Refining a minibinder against a GIY-YIG domain protein

The target is a GIY-YIG domain-containing protein from Actinomycetes, and the sequence used here may be just one domain of it. The site spans helices, strands and loops, mixing aromatic and other hydrophobic side chains with charged ones.

Target sequence: MAFTYILECADGSYYVGSTTDLERRVAQHAAGEGAAYTRRRRPVKLAWSMQMDSIAEAYYLEKKLQGWSRAKRRCVVEGRYADLKSNMKE

The starting binder has 94 residues: EEEEEIEKMNADEIVDKLIELLKRIENGEDDEEVQDIMRKVIMAYVKLLFKERGEEDDEEKIEKIKKAIEKMSPAELKQAARKVILYIFIKEMQ

Computed backbone of the complex, before any changes:
């Protein structure tokens, strides 16, 4: 059991990660112990998550989402899949 | 007859239908009819994947997945639909 997740940072940016323990990882980010990117942009909020069958699959999705534009990631966070589809066409 | 049309869906049609169904659920239409259609559309995606892999003859595995989908709660169906949408979009970006 693993998770892909997106944090919303204080400056409105998104951080994408994967973990086997979502609650602990989010707490680490909130405490400034997660990553330099999120530490400098606290407070952070869990904006989206998806449970995956394995950490390998969670990491695969993490890397794919990291390659998407900010607009596409926002669509994911907000559950706007029709707009996401439109963004896929440009 | 509706089930036959769903089984012929391509990836783009599957995405459009799943988006439609998710919007109906957001609007409070999360009943057995919407759930049954969602199960069939997800199963159509599974069959499409097996066909692309040349594994469409693996009836035992396909039936096992079908039974798993039939047992999904409404919350599990919603998450499965979201995964299907994301995986299709990821594949289109390759």
């Amino acid at each position: 059991m693993a998770f892909t997740y997106i944090l919303e940072c204080a400056d409105g940016s998104y951080y994408v990660g994967s973990t086997t323990d979502l609650e602990r990882r989010v707490a680490q980010h909130a405490a400034g112990e997660g990553a330099a990117y999120t530490r400098r942009r606290r407070p952070v909020k869990l904006a989206w998550s998806m449970q995956m069958d394995s950490i390998a699959e969670a990491y695969y999705l993490e890397k794919k989402l990291q390659g998407w534009s900010r607009a596409k990631r926002r669509c994911v966070v907000e559950g706007r899949y029709a707009d996401l589809k439109s963004n896929m066409k440009e | 007859e509706e089930e036959e049309e769903i089984e012929k869906m391509n990836a783009d049609e599957i995405v459009d239908k799943l988006i439609e169904l998710l919007k109906r659920i957001e609007n409070g239409e999360d009943d057995e009819e919407v759930q049954d259609i969602m199960r069939k559309v997800i199963m159509a995606y599974v069959k499409l994947l097996f066909k692309e892999r040349g594994e469409e003859d693996d009836e035992e595995k396909i039936e096992k997945i079908k039974k798993a989908i039939e047992k999904m709660s409404p919350a599990e169906l919603k998450q499965a639909a979201r995964k299907v949408i994301l995986y299709i979009f990821i594949k289109e970006m390759q």

Every structure and outcome here is a model's prediction, and none has been checked by experiment.

At the start, the binder's second helix forms salt bridges from Asp12 and Asp16 to the target's Lys85 and rests against its Tyr81. The fifth helix lies across the target's Trp48, Met50, Trp68 and their neighbours. Substitutions are always in the binder, and each variant is built on and compared with the template, the best design so far.

The first variant combines F89Y and I90W. The binder's Phe89 sits against the target's Trp68, Leu84, Lys85 and Met88, and its Ile90 against the target's Lys64 and Trp68. The pair scores far below the template, and no reliable pose emerges. A hydroxyl in greasy surroundings or the bulk of tryptophan could be responsible.

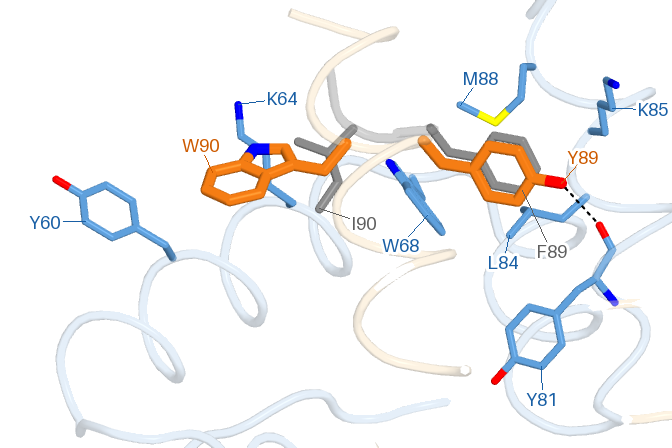
F89Y and I90W near the target's Trp68, Leu84 and Met88, with old side chains in gray, new ones in orange and target residues in blue. Dashes in these pictures mark polar contacts in a single prediction; some don't hold up in repeat predictions, and the text doesn't count them.

Next come K83Y, I90E and M93I. On the target, the outgoing lysine touches Met50 and Met52, the isoleucine Lys64 and Trp68, and the methionine Trp68 and Met88. The modelled interaction gets much weaker. The binder's placement is uncertain, though burying a glutamate against tryptophan is one plausible cost.

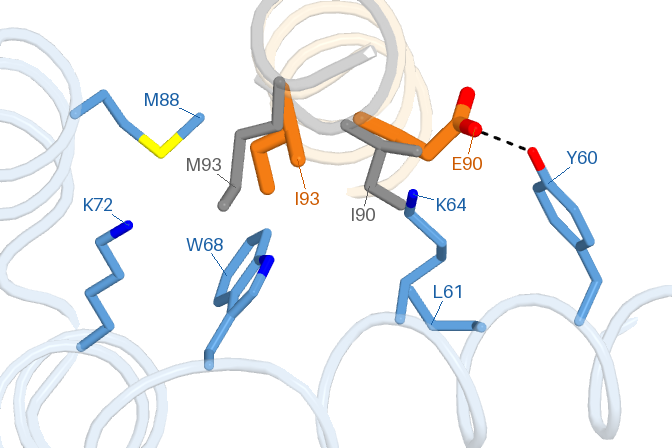
I90E and M93I beside the target's Lys64, Trp68 and Met88.

V15E changes a second-helix valine that grazes the target's Lys85, while M93Y replaces the loop methionine lying on the target's Trp68 and Met88. Together they are expected to hurt. Glutamate could in principle pair with the lysine, but there is no dependable pose to show that or to explain the decline.

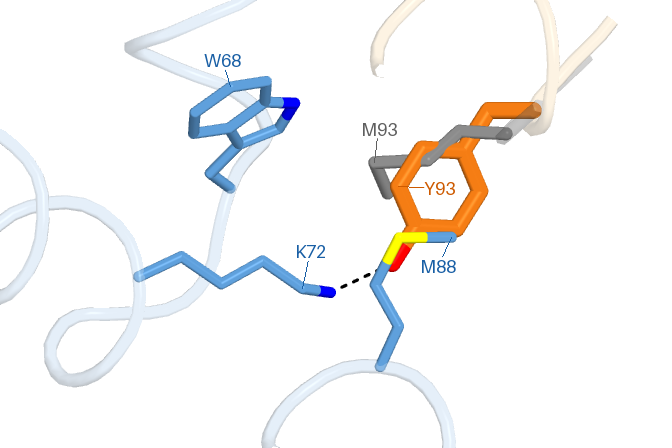
M93Y with the target's Trp68, Lys72 and Met88.

Another variant installs rings through I19Y and L86F. The binder's Ile19 meets the target's Tyr81 and Ala82, and its Leu86 nestles among the target's Trp48, Met50 and Trp68. This is predicted to destabilize the complex greatly, leaving the docking unresolved. Either ring may be too large for a space that a branched side chain already fills.

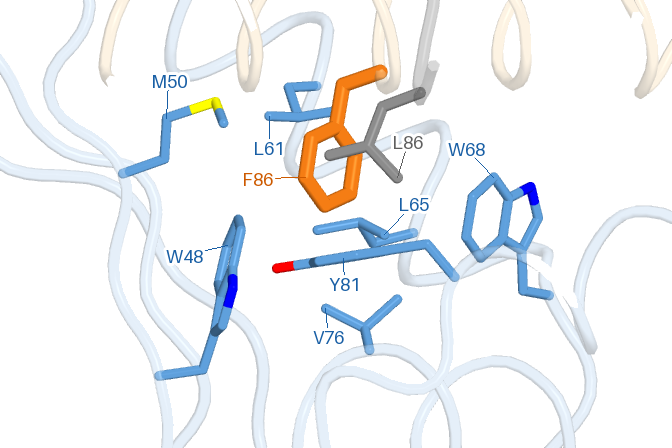
L86F among the target's Trp48, Met50 and Trp68.

R82W, I85F, I90F and Q94E arrive together. The first two replace residues resting on the target's Tyr81, the third alters the contact with its Lys64 and Trp68, and the terminal glutamine only brushes that lysine. The variant scores far below the template and has no convincing pose. So many new rings on one helix may keep it from lying flat.

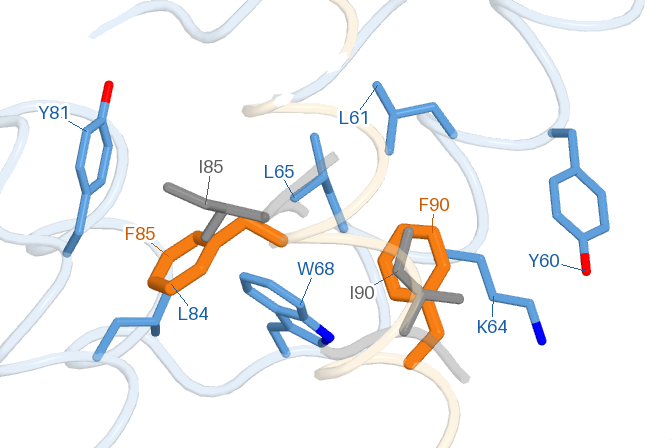
I90F and I85F with the target's Lys64, Trp68 and Tyr81.

Y87F removes the hydroxyl from a fifth-helix tyrosine that hardly reaches the target's Met52. F89L shrinks the residue facing the target's Trp68, Leu84, Lys85 and Met88. The modelled interaction gets stronger, and this becomes the template. The binder's Phe87 now lies against the target's Met52, Glu57 and Leu61, while Leu89 keeps its predecessor's partners except Trp68. The binder also gains a salt bridge from Lys83 to the target's Glu57, and packing from Val15 to the target's Lys85. Two smaller side chains may let the helix settle better, though their contributions cannot be separated.

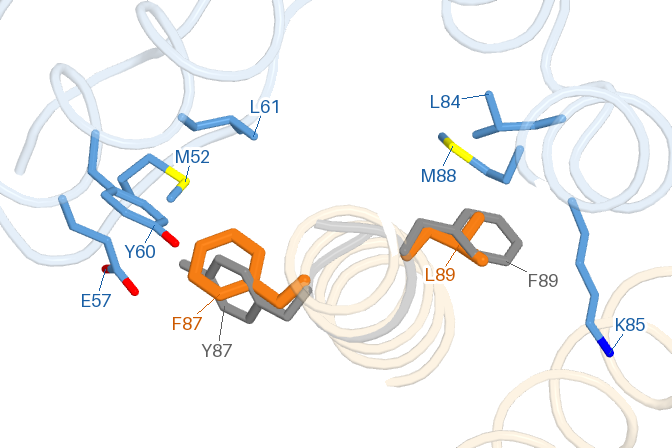
F89L and Y87F with the target's Met52, Glu57, Leu61, Leu84 and Met88.

On that background, L22I and R82W change two residues touching the target's Tyr81, and L89D changes the leucine against its Leu84, Lys85 and Met88. The combination is expected to hurt badly, and no trustworthy pose is found. Aspartate is a likely culprit, since it is costly to bury and a poor helix former, but the tryptophan may also crowd the surface.

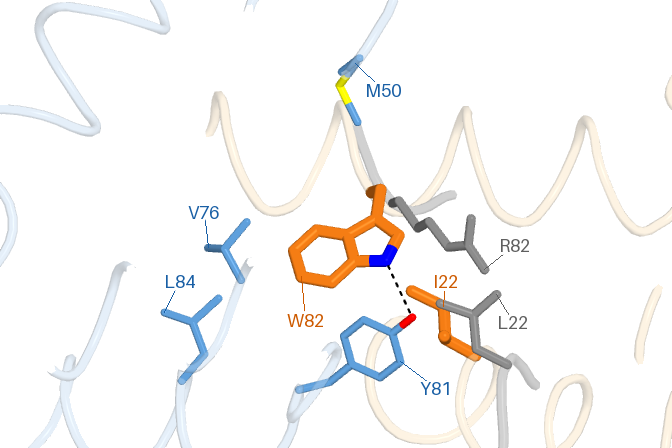
R82W and L22I around the target's Tyr81, Val76 and Leu84.

K23Y replaces a lysine skimming the target's Ala82. With it, L89F restores the original ring by the target's Leu84, Lys85 and Met88, and I90F enlarges the residue on its Lys64 and Trp68. The result scores far below the template. The binder's Tyr23 finds no stable partner, Phe89 regains the target's Trp68, and Phe90 extends to the target's Leu61 and Leu65. Yet the binder loses its Val15 contact and its Lys83 bridge to the target's Glu57, suggesting that the added bulk shifts it out of position.

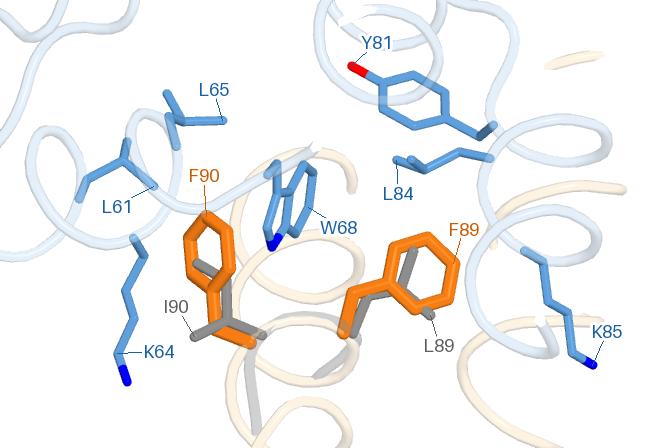
L89F and I90F against the target's Leu61, Leu65, Trp68 and Leu84.

The following variant carries K83Q, L86F and M93L. The outgoing lysine lies on the target's Met50 and Met52 and pairs with its Asp53 and Glu57. The leucine touches the target's Trp48, Met50 and Trp68, and the methionine its Met88. A large destabilization of the complex is predicted. Gln83 keeps only the target's Met50, Phe86 trades the target's Trp68 for Val76, and Leu93 adds that tryptophan. The binder's Phe87 also leaves the target's Glu57. Losing the salt bridges probably contributes, as neutral glutamine cannot replace them.

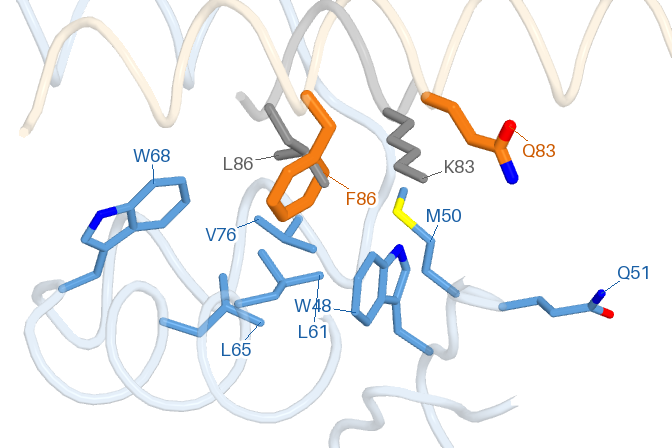
L86F and K83Q with the target's Trp48, Met50 and Val76.

V15E is now paired with I90V, changing the valine on the target's Lys85 and the isoleucine on its Lys64 and Trp68. The modelled interaction weakens sharply. The binder's Glu15 does bridge to the target's Lys85, and Val90 keeps its partners while adding the target's Tyr60. However, the binder loses the Asp12 bridge to that same lysine, the Lys83 bridge to the target's Glu57 and the Leu22 contact with the target's Tyr81. The new acid seems to compete for a lysine that is already served.

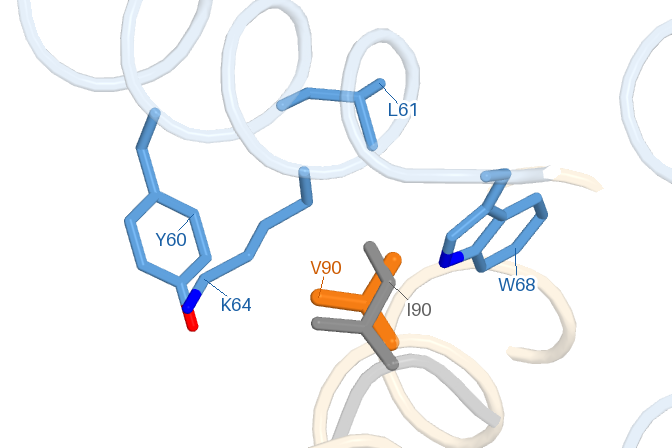
I90V beside the target's Tyr60, Lys64 and Trp68.

A68K changes a fourth-helix alanine with no lasting target contact, R82A trims the arginine on the target's Tyr81, and M93F replaces the methionine on its Met88. This variant scores far above the template and takes its place. The binder's Lys68 just reaches the target's Asp53, its Ala82 still touches the target's Tyr81, and its Phe93 covers the target's Met88 and Lys89. The ring may offer a firmer surface than methionine, and alanine may allow a closer approach, but no substitution can be credited alone.

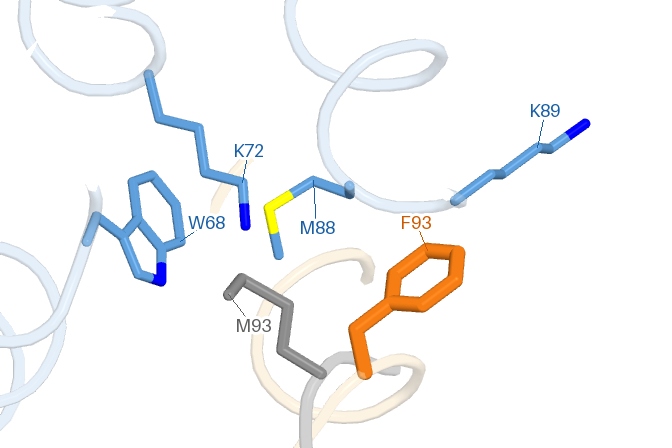
M93F near the target's Met88 and Lys89.

D16G and K83I replace the residues that form salt bridges with the target's Lys85 and with its Asp53 and Glu57, respectively. Alongside them, L89I alters the contact with the target's Leu84, Lys85 and Met88, and I90L that with its Tyr60, Lys64 and Trp68. The set is expected to hurt severely, and the binder has no settled pose. Removing charge pairs at both ends of the site is a likely cause, and glycine may loosen the second helix.

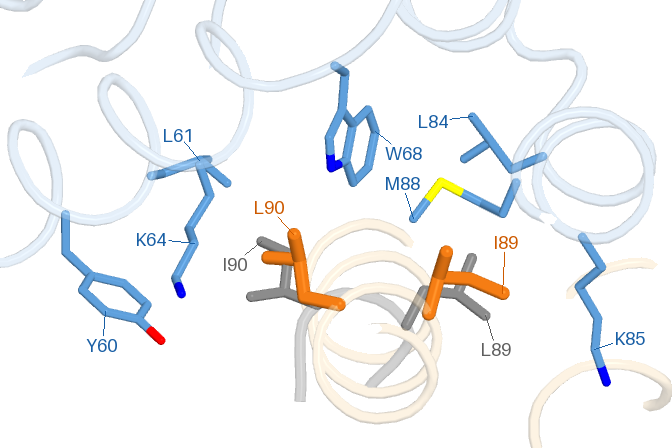
I90L and L89I with the target's Lys64, Trp68, Leu84 and Met88.

Then come K23E, E26K, I90A and E92Y. The binder's Lys23 only grazes the target's Ala82, its Glu26 and Glu92 have no regular partners, and its Ile90 touches the target's Tyr60, Lys64 and Trp68. They are predicted to stabilize the complex, and all four pass into the template. Glu23 and Lys26 stay clear of the target, Tyr92 brushes the target's Glu90, and Ala90 keeps only the target's Lys64. The binder's Leu86 exchanges the target's Trp68 for Leu61 and Val76, and its Ile19 gains the target's Lys85. Alanine may give the helix room to reseat, although the other substitutions could matter too.

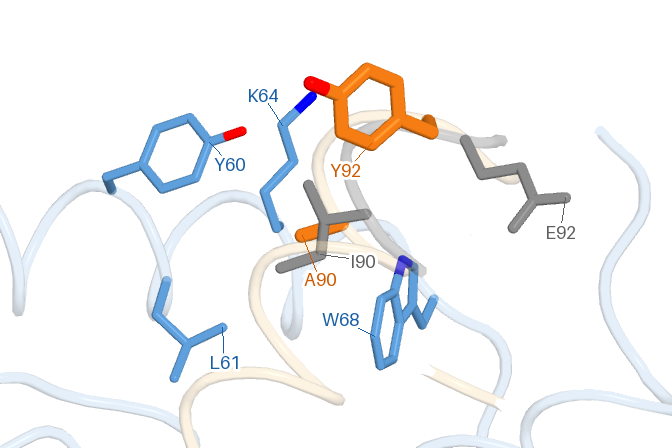
I90A and E92Y with the target's Tyr60, Lys64 and Trp68.

D31N and K78I alter residues without consistent target contacts, and Q94N shortens the terminal residue, whose backbone hydrogen-bonds to that of the target's Lys89. The variant scores below the template. Asn31 and Ile78 remain out of contact, while Asn94 loses the hydrogen bond and merely skims the target's Trp68, Lys72 and Met88. The binder's Leu89 also loses a contact with the target's Trp68, one present in this template. A looser tail may be the reason.

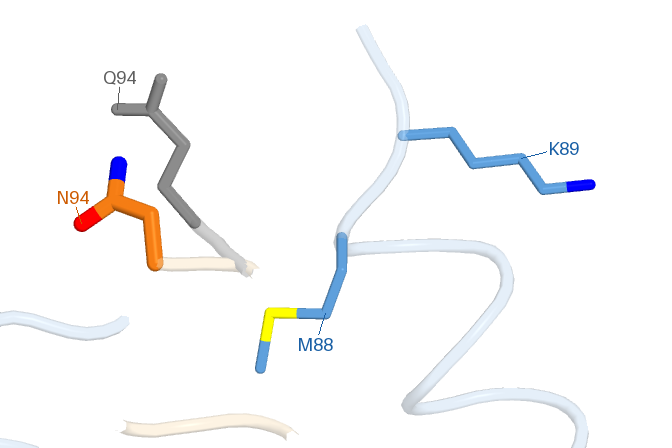
Q94N next to the target's Met88 and Lys89.

Another set joins D12N, L86F, Y92N and F93W. On the target, the old aspartate pairs with Lys85 but lies near the like-charged Glu90, which the tyrosine brushes. The leucine sits among the target's Trp48, Met50, Leu61, Val76 and Tyr81, and the phenylalanine covers its Lys85, Met88, Lys89 and Glu90. The modelled interaction gets far weaker. Asn12 turns the salt bridge into a hydrogen bond, Asn92 and Trp93 make no lasting contact, and Phe86 swaps the target's Leu61 for Leu84. The binder's Ala82 and Phe87 also lose contacts, hinting that the ring at 86 props the helix away.

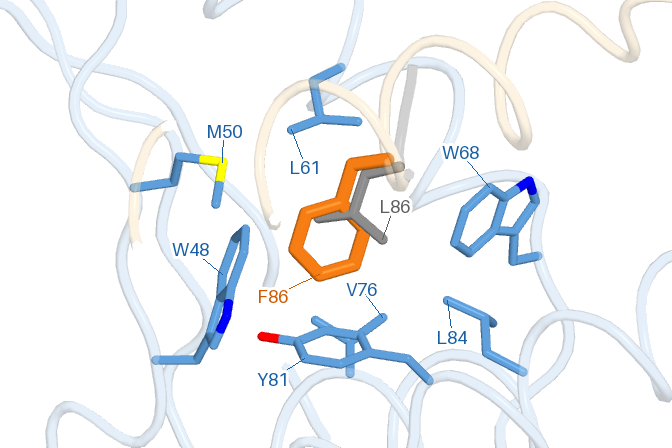
L86F surrounded by the target's Trp48, Met50, Val76, Tyr81 and Leu84.

I85F enlarges an isoleucine on the target's Tyr81, and L89D replaces the leucine against its Trp68, Leu84, Lys85 and Met88. The pair scores far below the template, with no credible pose. As before, a buried aspartate probably costs more than the nearby lysine can repay, though the new ring may share the blame.

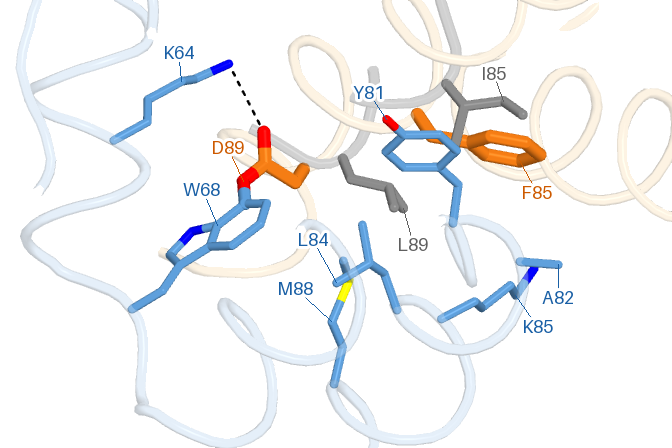
L89D and I85F with the target's Trp68, Tyr81, Leu84 and Lys85.

The best design therefore carries K23E, E26K, A68K, R82A, Y87F, F89L, I90A, E92Y and M93F. It scores far above the start, and its interface is predicted with confidence.

Final sequence: EEEEEIEKMNADEIVDKLIELLERIKNGEDDEEVQDIMRKVIMAYVKLLFKERGEEDDEEKIEKIKKKIEKMSPAELKQAAAKVILFILAKYFQ

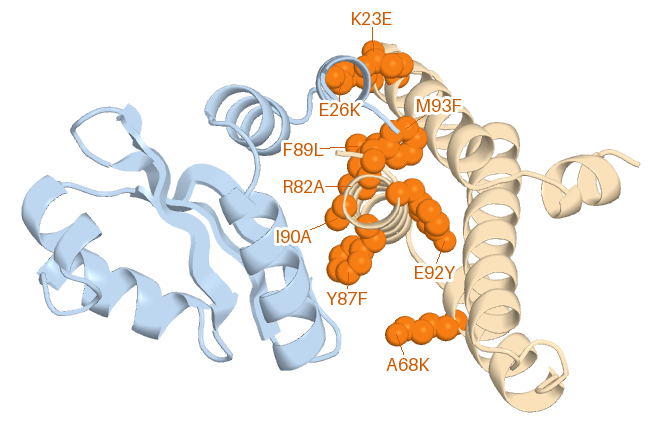
The final complex, with the target in pale blue, the binder in pale orange and side chains that differ from the start as orange spheres.

For this target, the predictions favor a close-fitting hydrophobic face on the binder's fifth helix. That means leucine at 86 for the target's Trp48, Met50 and Val76, phenylalanine at 87 for its Met52 and Leu61, and leucine at 89 for its Leu84 and Met88. Alanines suit 82 and 90, and a phenylalanine at 93 covers the target's Met88 and Lys89. The binder's Ile19, Leu22 and Ile85 gather around the target's Tyr81.

Charge pairs flank this core, with the binder's Asp12 and Asp16 facing the target's Lys85, and its Lys83 facing the target's Asp53 and Glu57. The predictions argue against removing these charges, adding an acid at 15, 89 or 90, or placing rings at 82, 85, 86 or 90. Because the substitutions always came in groups, these preferences are inferences from patterns across variants.